Q: The target is a Bacteroidota protein containing a co-chaperone DjlA N-terminal domain, with this sequence: MDYKTTLTSLYYLLICADGKVDERELALGRKMMEAEGLGLATFDSQLEALKAKDISALYNDCLAGLKKLDNKQQTRAIAWLCVIANSDGFMDKAEWILIYKIYHTELKLSLDEVMKTQKELNKIIHGKSFQSLGVRVAK

The starting design is a 72-residue minibinder: SAELERIEEELNTARVDFSWAQHNYKLAVYFAEQAGPGAEASYAGIIRTRKSEMLAAQKVMLEYKRLKAENQ

Where do they meet?

A: The binder's first helix lies across a helical face of the target that includes Trp96, Tyr100, Leu111, Met115 and Lys119, and reaches the target's loop from Asp88 to Asp92. The binder's second helix also touches that loop. All structures and binding effects here are computed, with no experimental measurement behind them.

Q: Each variant is compared with the parent sequence, the best design up to that point. In the binder's first helix, Thr13 rests against the target's Lys119, while Trp20 touches its Cys82, Tyr103, Leu111 and Met115 and hydrogen-bonds to Gln118. Do T13R and W20R together make the binder stick better?

A: No, predicted binding is worse, and the variant has no reliable placement on the target. One arginine could repel the target's Lys119 and the other brings charge to a largely nonpolar patch, but their effects cannot be separated.

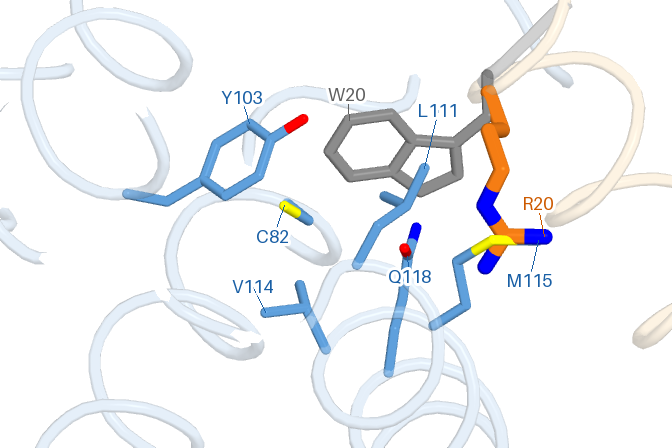
W20R, overlaid on the parent's pose, near the target's Cys82, Tyr103, Leu111 and Met115, with the old side chain gray, the new one orange and target residues blue. Dashes in these pictures mark polar contacts in a single prediction; the text counts only contacts that most of the models share.

Q: The binder's Lys26 touches the target's Trp96 and hydrogen-bonds to its Met91 backbone. Would you expect K26Y to help?

A: Yes, it should help greatly, and it enters the parent sequence. Tyrosine keeps both contacts and adds the target's Lys93. Elsewhere, the binder's Arg15 reaches the target's His126, while the binder's Asp17 loses a salt bridge. Removing a positive charge beside the target's Lys93 may explain part of the gain.

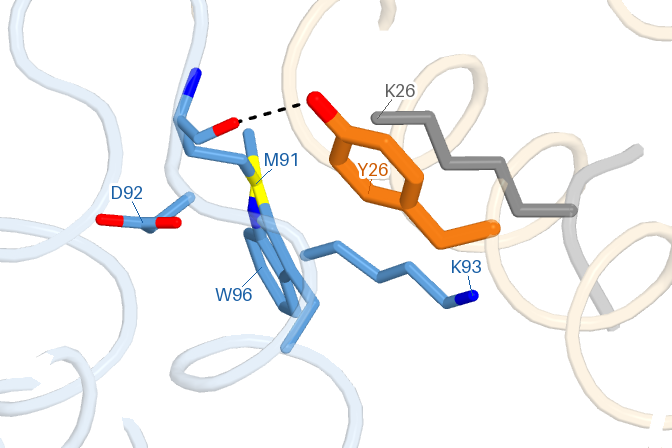
K26Y beside the target's Met91, Asp92, Lys93 and Trp96.

Q: The binder's Gln22 now hydrogen-bonds to the target's backbone at Gly89 and Met91 and leans on its Phe90. Could Q22M weaken the interaction?

A: Yes, the prediction is weaker binding. Methionine touches only the target's Met91, the binder shifts, and its Phe18 loses the target's Phe90. Exposed loop backbone probably needs the polar partner that glutamine's amide supplies.

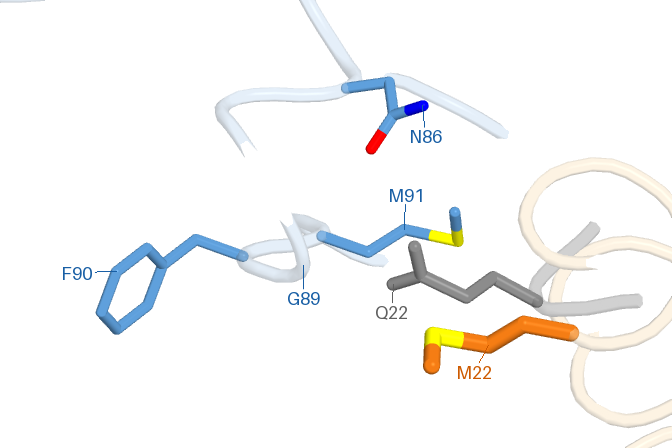
Q22M with the target's Asn86, Gly89, Phe90 and Met91.

Q: The binder's Leu27 sits against the target's Tyr100. Is binding preserved in the L27I variant?

A: No, it is predicted to fall. Isoleucine still touches that tyrosine, but the binder's Phe18 and Gln22 lose the target's Phe90, and the binder's Tyr26 loses its backbone hydrogen bond. Branching close to the backbone may change how the helix sits.

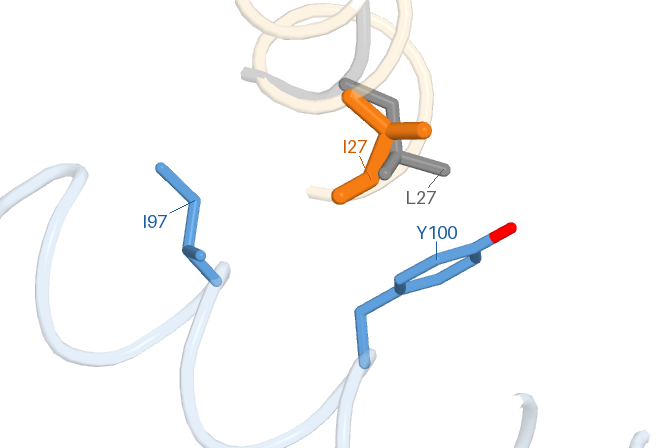
L27I near the target's Ile97 and Tyr100.

Q: The binder's Phe18 lies against the target's Phe90. Is F18L a help, a hindrance or neither?

A: A predicted hindrance. Leucine touches the target's Gly89 instead, and Met54 in the binder's second helix also loses the target's Phe90. Leucine may fit this loop poorly, giving up ring contact with no polar interaction in return.

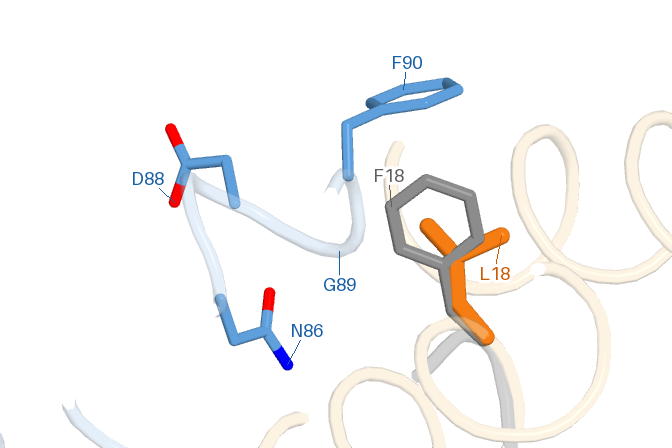
F18L beside the target's Asn86, Asp88, Gly89 and Phe90.

Q: In the parent sequence, Trp20 contacts the target's Cys82, Tyr103, Leu111, Val114 and Met115 and hydrogen-bonds to its Gln118. Suppose W20F were introduced. What would happen?

A: Binding is expected to improve, so W20F is carried forward. Phenylalanine retains only the target's Leu111 and Met115. Other contacts come and go, with the binder's Glu9 gaining a salt bridge to the target's Lys119 and the binder's Tyr26 a hydrogen bond to the target's Lys93 backbone. The smaller ring may let the whole helix settle better.

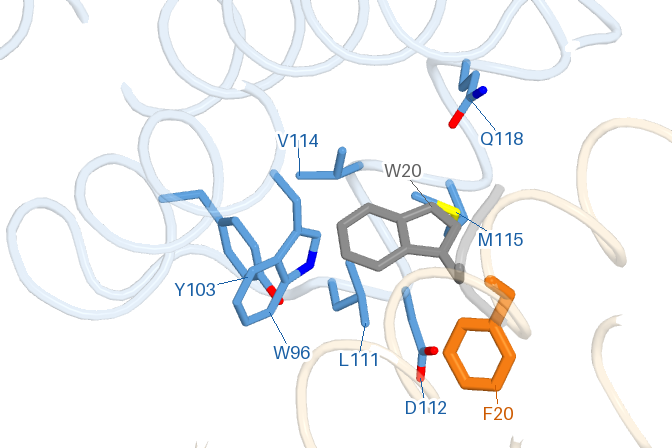
W20F among the target's Tyr103, Leu111, Met115 and Gln118.

Q: The binder's Glu9 forms salt bridges with the target's Lys119 and Lys123, and the binder's Val16 touches the target's Met115 and Lys119. Do E9Y and V16L together make it stick better?

A: No, predicted binding is far worse. Tyrosine finds no lasting partner, leucine adds the target's Gln118, and the binder's Thr13 loses a hydrogen bond to the target's Lys119. Crowding by leucine or the lost charge pairs could contribute, but neither replacement is isolated.

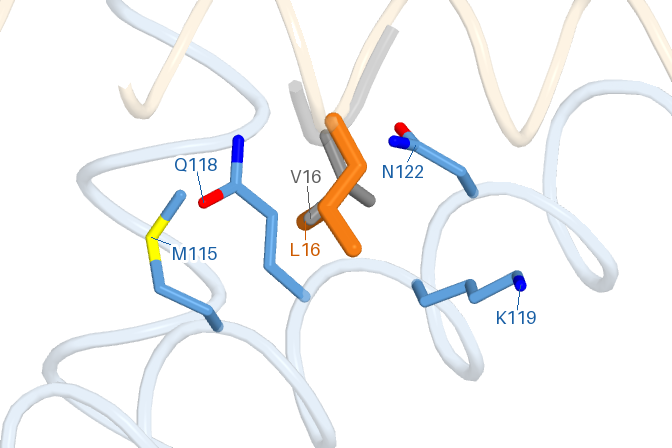
V16L with the target's Met115, Gln118, Lys119 and Asn122.

Q: Neither Asn24 nor Phe31 of the parent sequence touches the target consistently. Would you expect N24G with F31K to help?

A: Yes, the pair should help, and both join the parent sequence. Neither new residue makes a stable contact with the target, so the contacts do not explain the gain, and neither can take the credit alone.

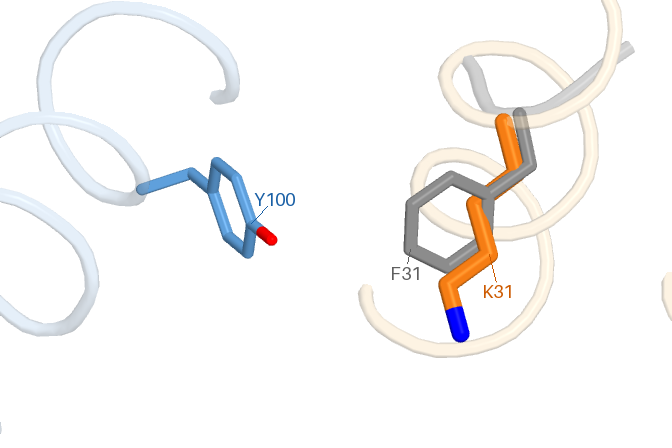
F31K with the target's Tyr100.

Q: The binder's Phe18 now touches both Gly89 and Phe90 of the target. Could F18P weaken the interaction?

A: Yes, it is predicted to weaken it severely, leaving no dependable bound arrangement. Proline lacks the backbone hydrogen that helical hydrogen bonding requires, so it probably distorts the main binding helix.

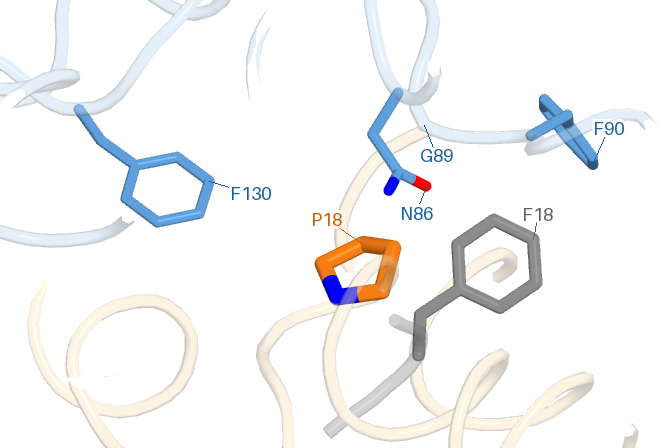
F18P near the target's Asn86, Gly89, Phe90 and Phe130.

Q: Gln58, in the binder's second helix, contacts the target's Phe90. Is binding preserved in the Q58H variant?

A: Yes, predicted binding is essentially preserved, and the parent sequence stays. Histidine touches the same ring, suggesting that either side chain can cover it.

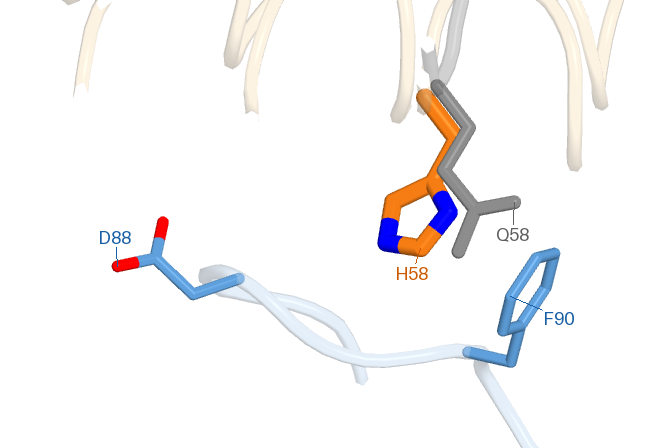
Q58H beside the target's Asp88 and Phe90.

Q: What is your verdict on F18N, which also replaces the binder's ring against the target's Gly89 and Phe90: help, hindrance or neither?

A: Neither, by prediction, so phenylalanine stays. Asparagine hydrogen-bonds to the target's Gly89 backbone. The binder's Met61 moves from the target's Asp88 to Gly89, while the binder's Arg15 loses its salt bridge and its Met54 loses the target's Phe90. The new hydrogen bond may offset the losses, which leucine's side chain could not do.

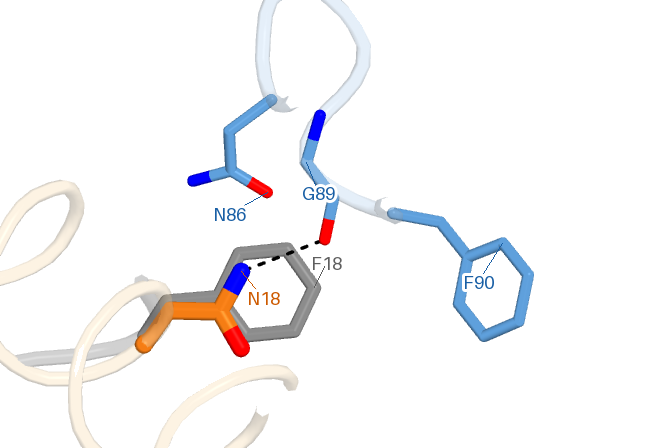
F18N with the target's Asn86, Gly89 and Phe90.

Q: The binder's Asn12 hydrogen-bonds to the target's Asn122 and Lys119 backbone, and the binder's Lys65 forms a salt bridge with the target's Asp88. Suppose N12S and K65Q were introduced together. What then?

A: Predicted binding weakens. Serine touches the target's Lys119 and Lys123 without those hydrogen bonds, and glutamine has no regular partner, although the binder's Glu9 gains a salt bridge to the target's Lys123. Either lost polar anchor, or both, could be responsible.

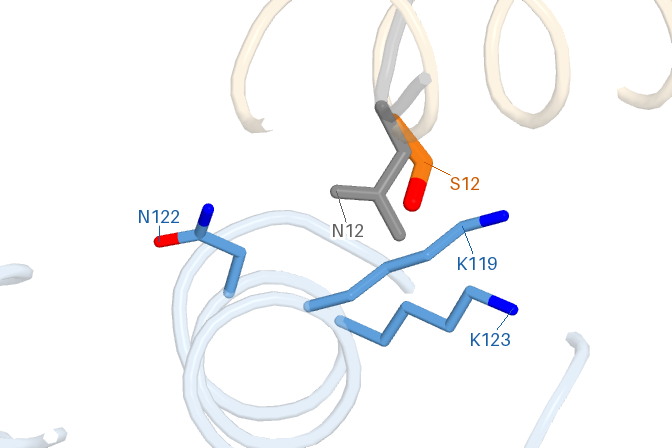
N12S near the target's Lys119, Asn122 and Lys123.

Q: The binder's Glu9 pairs with the target's Lys119. Does E9D make the binder stick better?

A: No, predicted binding stays roughly where it was. The shorter aspartate loses the salt bridge, which suggests that this pairing contributes little.

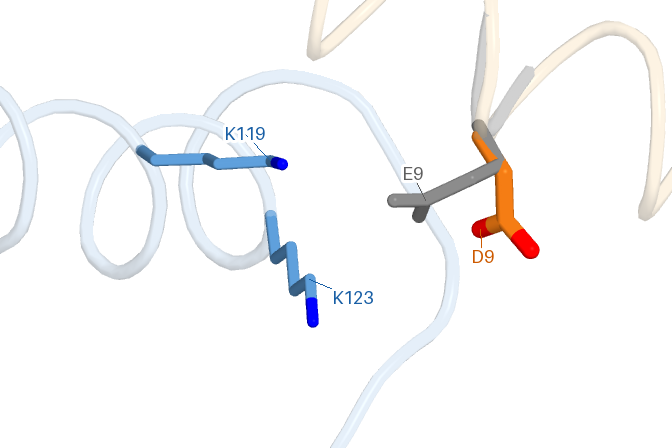
E9D with the target's Lys119 and Lys123.

Q: Would you expect E9R, which reverses the binder's charge facing the target's Lys119, to help?

A: No, modelled engagement seems unaffected, and glutamate stays. Arginine makes no persistent contact and can probably turn toward solvent. This tolerance hints that V16L caused the earlier drop alongside E9Y, though it does not prove it.

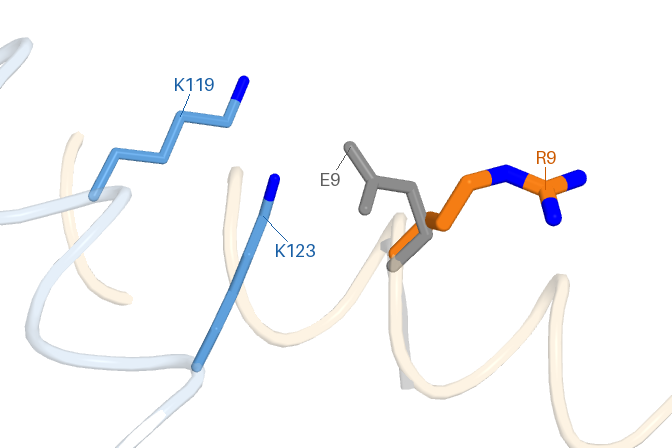
E9R with the target's Lys119 and Lys123.

Q: The binder's Tyr26 touches the target's Met91, Asp92, Lys93 and Trp96, with hydrogen bonds to the backbone of Met91 and Lys93. Could Y26N weaken the interaction?

A: Unlikely; it is predicted to stay similar, and tyrosine is retained. Asparagine keeps only the target's Trp96, so the ring's extra contacts appear dispensable in this parent sequence. The earlier gain may have owed more to removing lysine than to adding tyrosine.

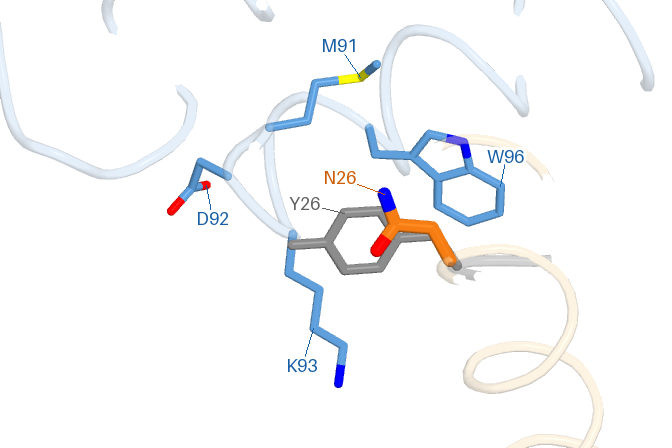
Y26N beside the target's Met91, Asp92, Lys93 and Trp96.

Q: Leu55, in the binder's second helix, rests on the target's Phe90. Is binding preserved in the L55R variant?

A: Yes, it is essentially preserved in the prediction, and the parent sequence is unchanged. Arginine does not hold on to the target, but neighboring binder residues probably cover that ring well enough.

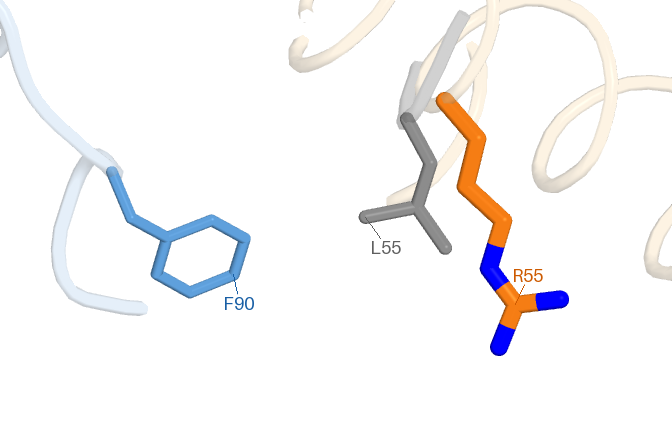
L55R near the target's Phe90.

Q: Which design is best overall?

A: The one carrying W20F, N24G, K26Y and F31K. It has a confidently modelled interface and is predicted to bind far better than the starting design. Its sequence is: SAELERIEEELNTARVDFSFAQHGYYLAVYKAEQAGPGAEASYAGIIRTRKSEMLAAQKVMLEYKRLKAENQ

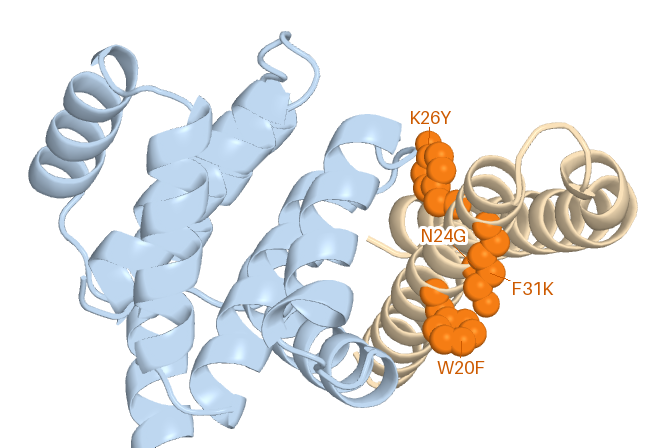
The whole final complex, with the target pale blue, the binder pale orange and side chains that differ from the start as orange spheres.

Q: What does this target want from a binder?

A: The predictions favor an unbroken helix with nonpolar side chains against the target's helices and polar partners for its loop. On the binder, that means Phe20 rather than tryptophan against the target's Leu111 and Met115, Leu27 rather than isoleucine against its Trp96 and Tyr100, and Gln22 to hydrogen-bond to its loop. Binder position 26 favors an uncharged tyrosine or asparagine, and position 18 accepts phenylalanine or asparagine. The binder's His23 also contacts the target's Trp96 and Met115, but its role is untested.

On evidence from paired replacements only, the predictions also favor the binder's compact Val16, its polar anchors Asn12 and Lys65, and Gly24 with Lys31. Binder positions 9, 55 and 58 tolerate the single replacements tried. The choices to avoid are proline or leucine at 18, methionine at 22, lysine at 26, and arginines at 13 and 20 together.